Engineer: The target is a glycoside hydrolase family 13 N-terminal domain-containing protein from Desulfosarcina, possibly one domain of it: MKPMVWMAVAGCLLIAGCAAHDYRREGRAVTLILRKPDAHEVVLLTSLDRFSPRPAKNISGAWEVTLPATQPFRYFYRIDGVPFVPDCPLKEKDDFGSENCVFDPQL

The starting design is a 70-residue minibinder: QMSPKLRKLIKKLKRIAKEAKDPKIKKKLEEKIKAYEKGEVDVGGVIYSVAKFLLQNGMDEDAEEVKDIQ

Predicted complex (target, then binder):
């Protein structure tokens, strides 16, 4: 009884701490989603345009950017000017030892 | 056997490292400069890695200069 309560609480904490990162794919486009309701500015940086800053749109505490889904790209965010790499499912480590997320349209 | 583009990158990195105020950033850049001077490198790929590192450390103007190397 008590071990299951702890597992349920831990599960709720994982769900409540829920994936800050998500995406939805609609044909040849992908919308990256970052749930940070306390942020005042979220900027996406991707390899698609050599890491030029792309402001995200705030939609009810979720920050969204729509990108072409036709090729793989690497990305990370800035949240209020601070670099942030979310818990995305596919990551790579660069030669400086820093992580970035990877989007692969074949997956 | 350093390409002209790689020479330009290394020159910019040396200036950036000299002016860097954070000693951890300075040391990392100096280590990479030495590695790039010693080995054969794909300068196009290295430019992306360097620009990303600079952006992740709030050095946006330096990152733009690196991205614009011709």
């Amino acid at each position: 009884m008590k071990p299951m309560v702890w597992m349920a609480v831990a599960g709720c904490l994982l769900i409540a701490g829920c994936a800050a990162h998500d995406y939805r794919r609609e044909g040849r486009a992908v919308t990256l989603i970052l749930r940070k309701p306390d942020a005042h500015e979220v900027v996406l940086l991707t390899s698609l345009d050599r890491f030029s800053p792309r402001p995200a749109k705030n939609i009810s505490g979720a920050w969204e950017v729509t990108l072409p889904a036709t090729q793989p790209f690497r990305y990370f965010y800035r949240i209020d000017g601070v670099p942030f790499v979310p818990d995305c499912p596919l990551k790579e480590k660069d030669d400086f030892g820093s992580e970035n997320c990877v989007f692969d349209p074949q997956l | 056997q350093m390409s002209p583009k790689l020479r330009k990158l290394i020159k910019k990195l040396k200036r950036i490292a000299k002016e860097a105020k954070d000693p951890k950033i300075k040391k990392k850049l100096e280590e990479k400069i030495k590695a790039y001077e010693k080995g054969e490198v794909d300068v196009g790929g290295v430019i992306y890695s360097v620009a990303k590192f600079l952006l992740q450390n709030g050095m946006d103007e330096d990152a733009e200069e690196v991205k614009d190397i011709q």

Analyst: All structures and binding effects here are computed rather than measured.

Engineer: Does the binder's Gln56Phe mutant hold onto the target as well as the starting design?

Analyst: Yes, it is predicted to hold far better, and becomes the running best. In helix 3, Gln56 rests against target Phe76 and hydrogen-bonds to the Glu99 backbone. Phenylalanine gives up that bond but reaches target Pro83 and Ser98 as well as Phe76, so a broad nonpolar ring probably suits this patch. Binder Tyr48 also shifts from target Arg50 to Ser47 and Phe51.

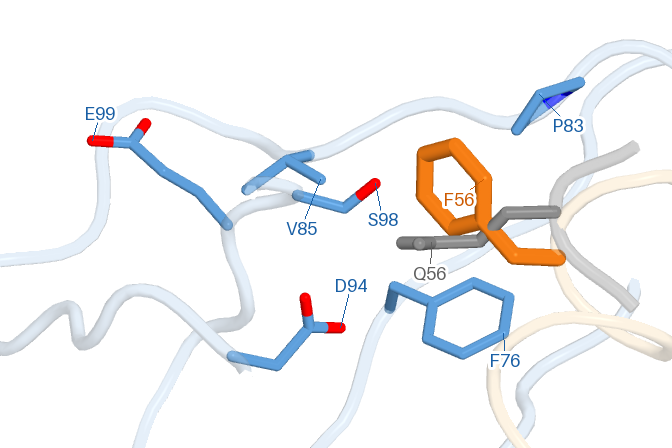
Gln56Phe near target Phe76, Pro83 and Ser98, with the old side chain gray, the new one orange and target residues blue. The close-ups each come from a single predicted structure, whose polar contacts are dashed; some don't hold up in repeat predictions, and the text doesn't count them.

Engineer: With Phe56 in place, is Lys32Arg likely to gain or lose affinity?

Analyst: It is predicted to lose a great deal, so Lys32 stays. Both side chains reach from helix 2 to the target's Asp95 backbone and Phe96. Arginine brings extra contacts around those residues, but binder Lys28 and Lys52 lose their hydrogen bonds to target Phe96 and Asn100, and binder Phe56 leaves target Ser98. The larger charged group may unsettle the surrounding interface.

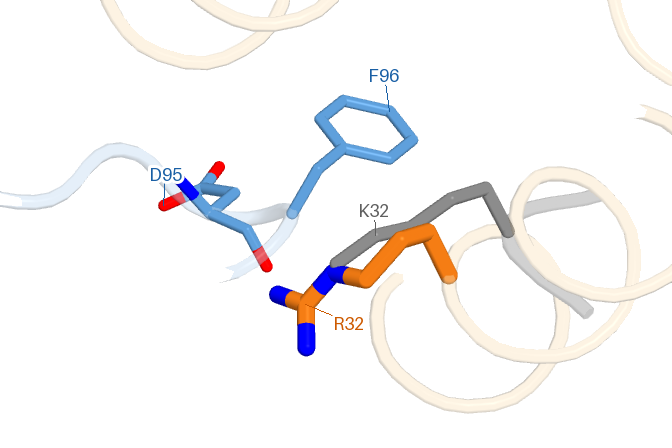
Lys32Arg beside target Asp95 and Phe96.

Engineer: How would you characterise the impact of Ser49Ala on the bound state?

Analyst: The modelled bound state is essentially unaltered. Ser49, in helix 3, hydrogen-bonds to target Asp95, whereas alanine only grazes Asp95 and Phe96. That bond appears to add little, perhaps because water can replace it. The running best keeps serine.

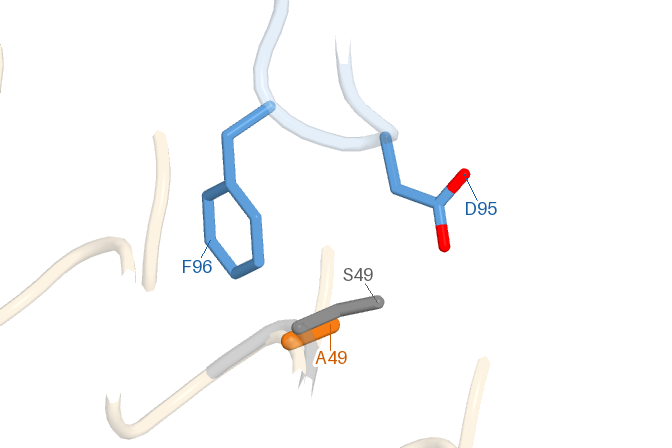
Ser49Ala beside target Asp95 and Phe96.

Engineer: Does Phe53Ile make the binder bind better?

Analyst: No, predicted binding is far worse, and Phe53 stays. Either residue at this helix 3 position lies against target Phe96. Elsewhere, binder Ser49 gains packing against target Asp95, while binder Phe56 loses target Ser98. Those small shifts hardly explain the drop; a branched side chain may simply fit the target's ring less well than another ring does.

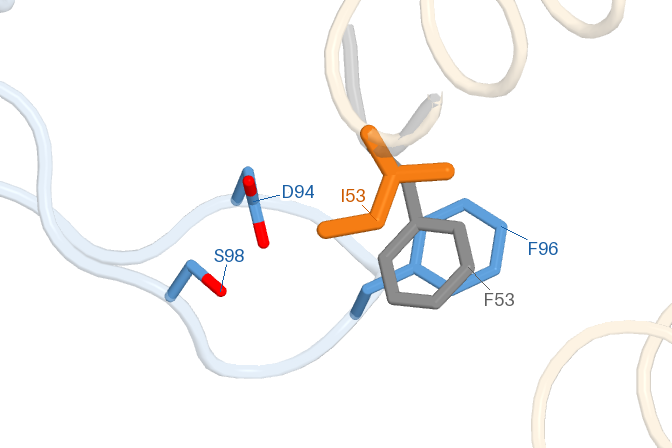
Phe53Ile with target Asp94, Phe96 and Ser98.

Engineer: Does the Lys52Asp mutant still hold on as well as before?

Analyst: No, it is predicted to hold far less well and is set aside. From helix 3, Lys52 forms a salt bridge with target Asp94, hydrogen-bonds to Asn100 and lies along Phe51 and Phe76. The mutant cannot be placed reliably, so its contacts are unknown. A short acid would presumably lose that reach and repel Asp94.

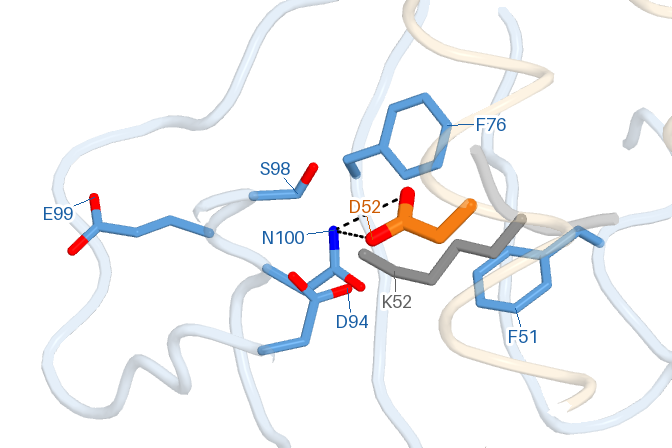
Lys52Asp with target Phe51, Phe76, Asp94 and Asn100.

Engineer: Assess whether Lys28Ser, Gly44Asp and Val46Ala together gain or lose affinity.

Analyst: They are expected to gain affinity, and all three join the running best. In helix 2, Lys28 hydrogen-bonds to the backbone of target Phe96, while serine sits against that residue instead. Binder positions 44 and 46, in helix 3, make no lasting target contact before or after. The contacts don't explain the gain, and no single substitution can take the credit.

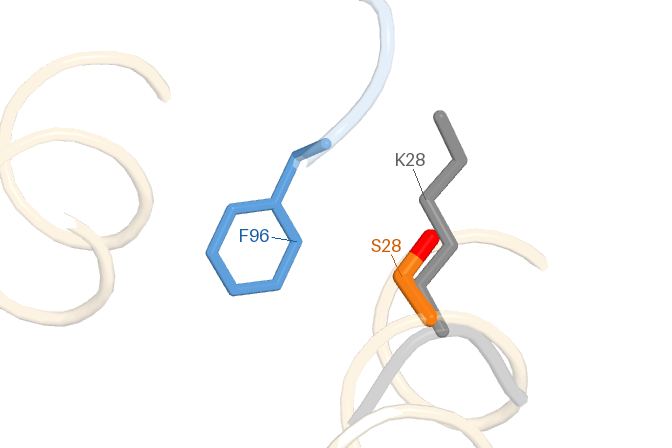
Lys28Ser beside target Phe96.

Engineer: What do Tyr48Glu, Phe56Glu and Lys67Glu together do to the bound state?

Analyst: It is strongly destabilised in the prediction, so none is kept. Binder position 48, in helix 3, trades packing against target Ser47 and Phe51 for a salt bridge with Arg74. Glu56 keeps target Phe76, loses Pro83 and brings negative charge close to Asp94. In helix 4, Glu67 still touches target Arg50 but lacks lysine's hydrogen bonds to the Arg50 backbone and Ser52. Any of these could contribute.

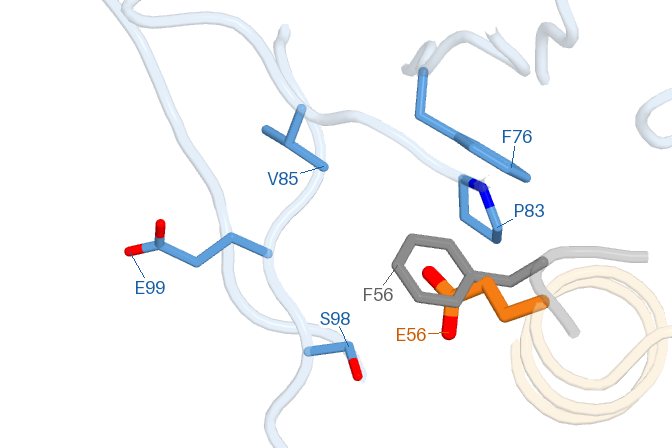
Phe56Glu, one of the combined substitutions, with target Phe76 and Pro83.

Engineer: Does Phe56Lys improve binding?

Analyst: No, computed binding falls sharply, and Phe56 stays. Lysine still touches target Phe76 and adds hydrogen bonds to Asn100 and the Glu99 backbone, but loses Pro83. Meanwhile binder Lys52 loses its own bond to Asn100 and its contact with Phe76. New polar bonds seem a poor exchange for the ring's packing.

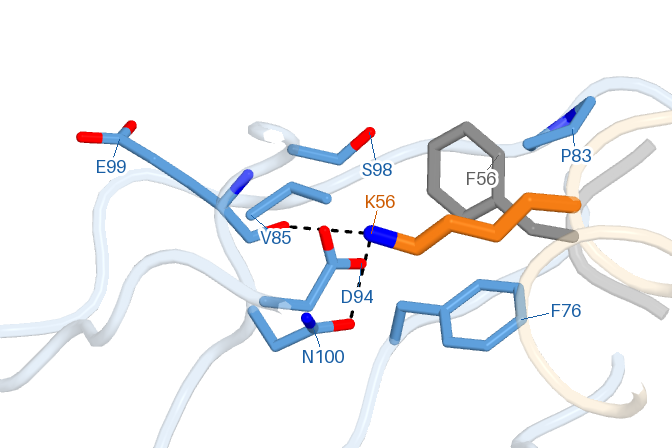
Phe56Lys with target Phe76, Pro83, Glu99 and Asn100.

Engineer: Does a mutant with Ser49Arg, Val50Trp and Phe56Ser hold on as well as the running best?

Analyst: No, its predicted hold is far weaker, and it is dropped. The original helix 3 residues meet the target at Asp95, at Phe96, and at Phe76 and Pro83, respectively. No dependable bound arrangement emerges for the mutant. Crowding at the target's Asp95–Phe96 loop and removal of the binder's ring are both plausible causes, but cannot be separated.

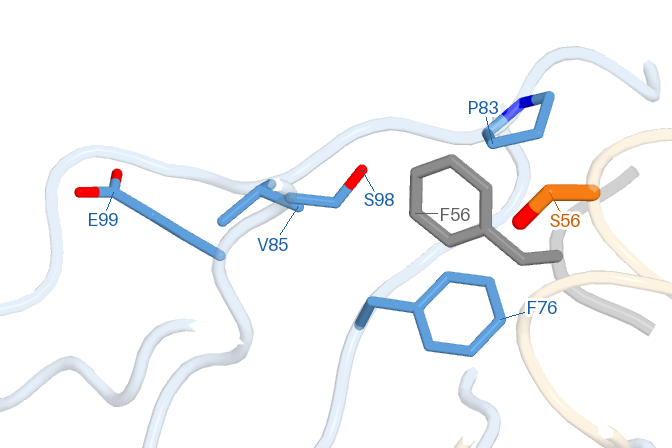
Phe56Ser with target Phe76, Pro83 and Val85.

Engineer: Is Phe56Leu likely to gain or lose affinity?

Analyst: A large loss is predicted, so phenylalanine remains. Leucine reaches target Phe76 but not Pro83. Binder Leu55 also comes away from target Leu45 and Pro53, and binder Lys67 loses its bond to target Ser52. Being hydrophobic is apparently not enough at position 56: the side chain seems to need the breadth to span the patch.

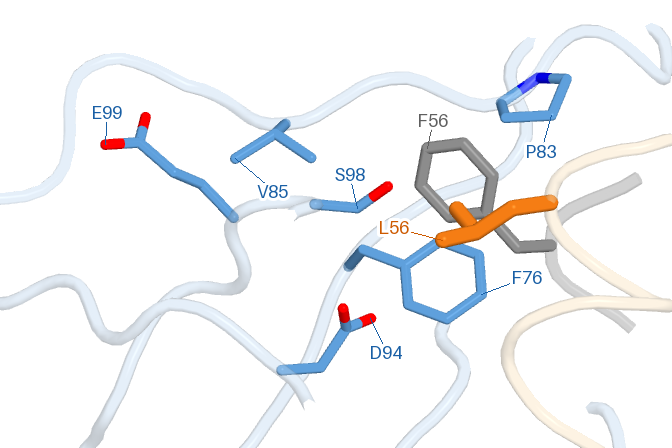
Phe56Leu with target Phe76, Pro83 and Ser98.

Engineer: How does Phe56Glu alone affect the bound state?

Analyst: The modelled complex is greatly destabilised, and the running best stands. Glutamate touches target Phe76 and hydrogen-bonds to Ser98, but loses Pro83 and sits near the like-charged Asp94. Lost packing and repulsion probably combine. This substitution could account for the earlier triple glutamate result, though that does not make the other two harmless.

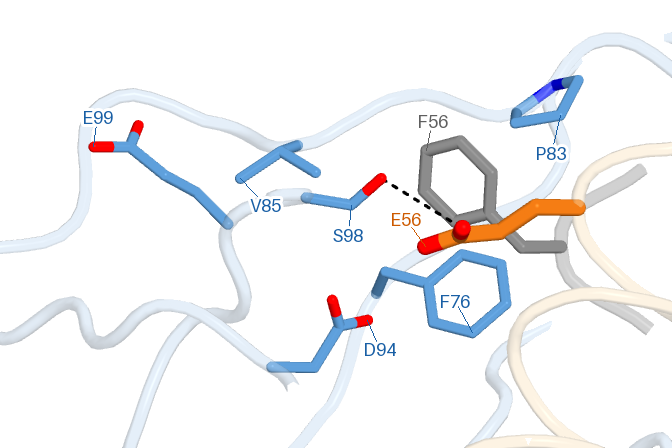
Phe56Glu with target Phe76, Pro83, Asp94 and Ser98.

Engineer: Quick question: does Lys52Asn make it bind better?

Analyst: No, it is predicted to bind far worse, so lysine stays. Asparagine keeps target Phe51 and hydrogen-bonds to Asp94 and Asn100, but the salt bridge and the contact with Phe76 disappear. Together with Lys52Asp, this suggests the site needs lysine's positive charge, its long hydrocarbon stem, or both.

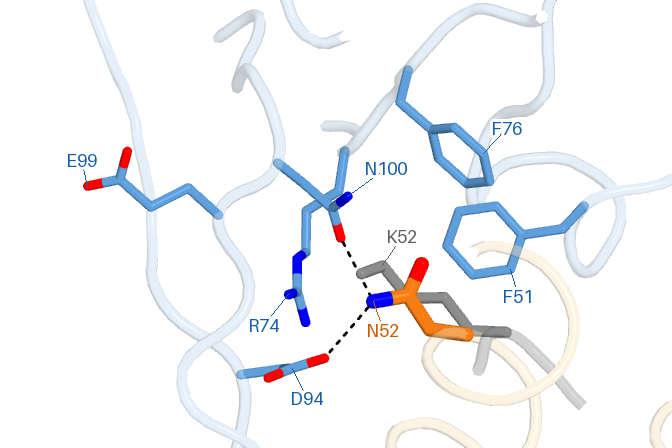
Lys52Asn with target Phe51, Phe76, Asp94 and Asn100.

Engineer: Does the Asp60Glu mutant hold the target as well as before?

Analyst: No, it is expected to hold less well, and Asp60 is retained. From helix 4, aspartate forms a salt bridge with target Arg78; glutamate merely brushes Pro53. Binder Leu55 also loses its backbone hydrogen bond to target Arg78 and its packing against Leu45 and Pro53. With the charge unchanged, the extra length probably spoils the geometry.

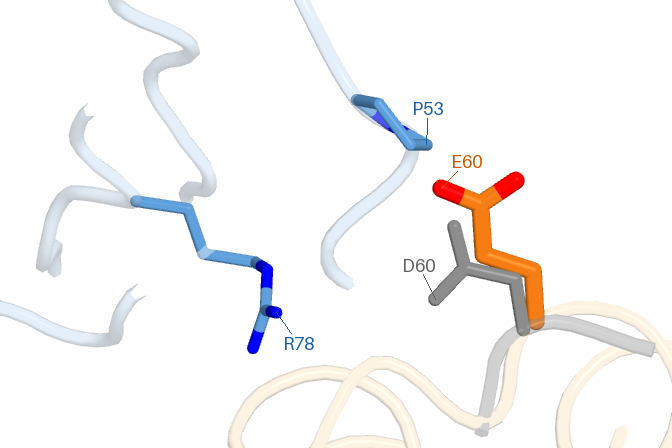
Asp60Glu with target Pro53 and Arg78.

Engineer: Would Leu55His gain or lose affinity?

Analyst: It is predicted to gain affinity, and becomes the running best. Histidine preserves this helix 3 position's contacts with target Leu45, Phe51 and Pro53, along with its backbone bond to Arg78. It also hydrogen-bonds to the backbone of target Phe51, which leucine's side chain cannot do. Adding a polar bond without surrendering packing is the likely benefit.

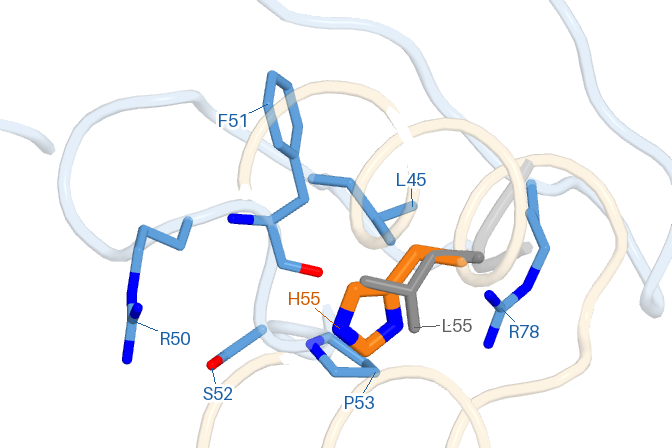
Leu55His with target Leu45, Phe51, Pro53 and Arg78.

Engineer: With His55 carried forward, what is the impact of Ser28Asn on the bound state?

Analyst: Its computed stability is about the same, so serine stays. Both small polar residues rest against target Phe96. The backbone of binder Lys67 gains a hydrogen bond to target Arg50, without evident benefit. Position 28 seems to have some latitude.

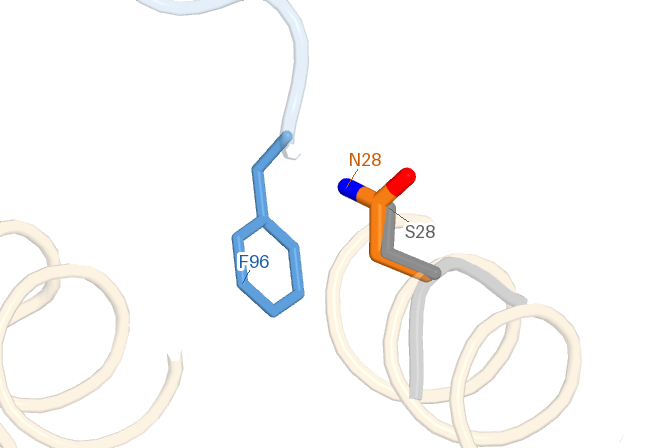
Ser28Asn beside target Phe96.

Engineer: Does Phe56Trp make the binder bind better?

Analyst: No, predicted binding stays about the same, and Phe56 is kept. Tryptophan retains target Phe76, Pro83 and Ser98 and extends to Val85. Both rings reach Pro83, which glutamine, lysine, leucine and glutamate all miss. Covering Phe76 and Pro83 together therefore appears to matter, while the further reach brings no clear return.

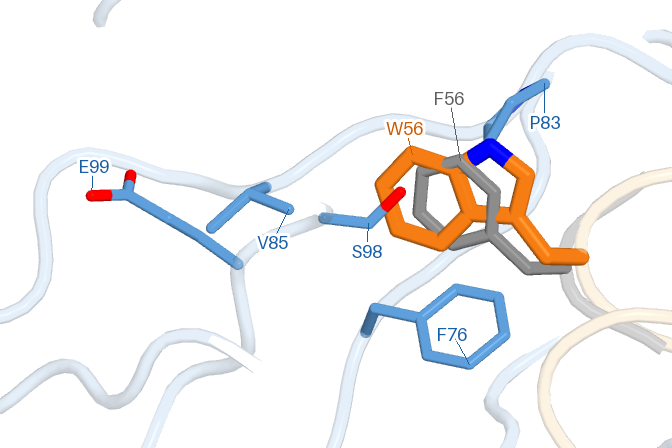
Phe56Trp with target Phe76, Pro83, Val85 and Ser98.

Engineer: Does the Val50Tyr mutant still hold on as well?

Analyst: No, its modelled hold is weaker, so valine stays. Both residues meet target Phe96 from helix 3, and the contacts don't reveal the cause. Tyrosine may be too bulky where several binder side chains already surround that ring.

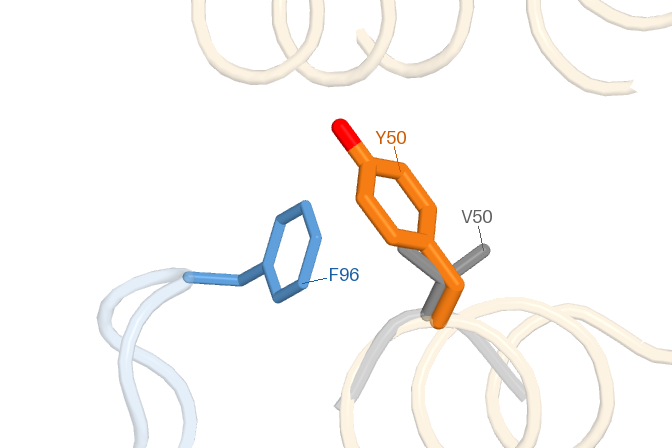
Val50Tyr beside target Phe96.

Engineer: Are Lys32Ala, Phe56Tyr and Glu64Arg together likely to gain or lose affinity?

Analyst: They are predicted to lose heavily, and none is adopted. In the running best, Lys32 engages target Asp95 and Phe96, Phe56 covers target Phe76, Pro83 and Ser98, and Glu64 in helix 4 just skims target Ser52. The mutant's placement is too uncertain to assign contacts. Removing lysine's interactions may matter, but this combination cannot show whether tyrosine alone is tolerated.

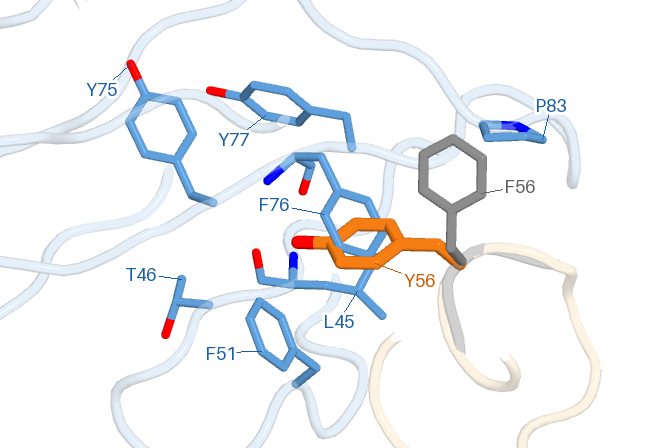
Phe56Tyr, with the mutant laid onto the earlier design's pose, near target Phe51, Phe76 and Pro83.

Engineer: Which design is best overall?

Analyst: The one carrying Lys28Ser, Gly44Asp, Val46Ala, Leu55His and Gln56Phe. It is predicted to bind far better than the start, with a confidently modelled interface. Its sequence is: QMSPKLRKLIKKLKRIAKEAKDPKIKKSLEEKIKAYEKGEVDVDGAIYSVAKFLHFNGMDEDAEEVKDIQ

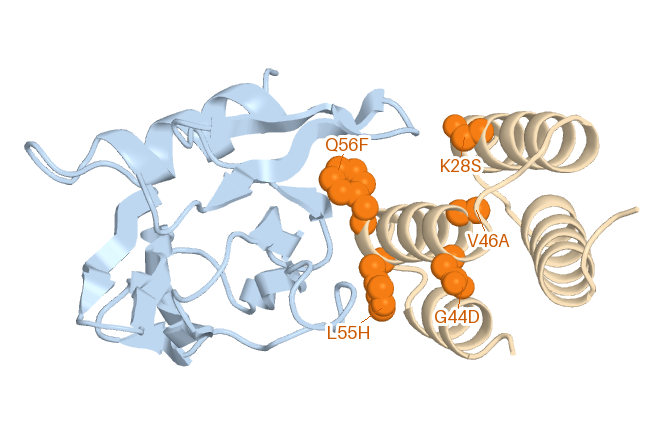
The final complex, with the target pale blue, the binder pale orange and side chains that differ from the start as orange spheres.

Engineer: What does this target want from a binder?

Analyst: The predictions favor an interface centred on helix 3. Binder position 56 needs a broad aromatic ring, phenylalanine or tryptophan, across target Phe76 and Pro83. Position 52 favors lysine, reaching target Asp94 and Asn100. Histidine at 55 combines packing with a bond to the target's Phe51 backbone, and aspartate at 60 pairs with target Arg78.

Around target Phe96, the predictions favor binder Lys32, Val50 and Phe53, with more freedom at 28 and 49. They argue against charged or smaller side chains at 56, short neutral or acidic ones at 52, and a bulky ring at 50. Even swaps that preserve charge or hydrophobicity, such as Lys32Arg, Asp60Glu and Phe53Ile, weaken predicted binding, so shape and reach appear to count alongside chemical class.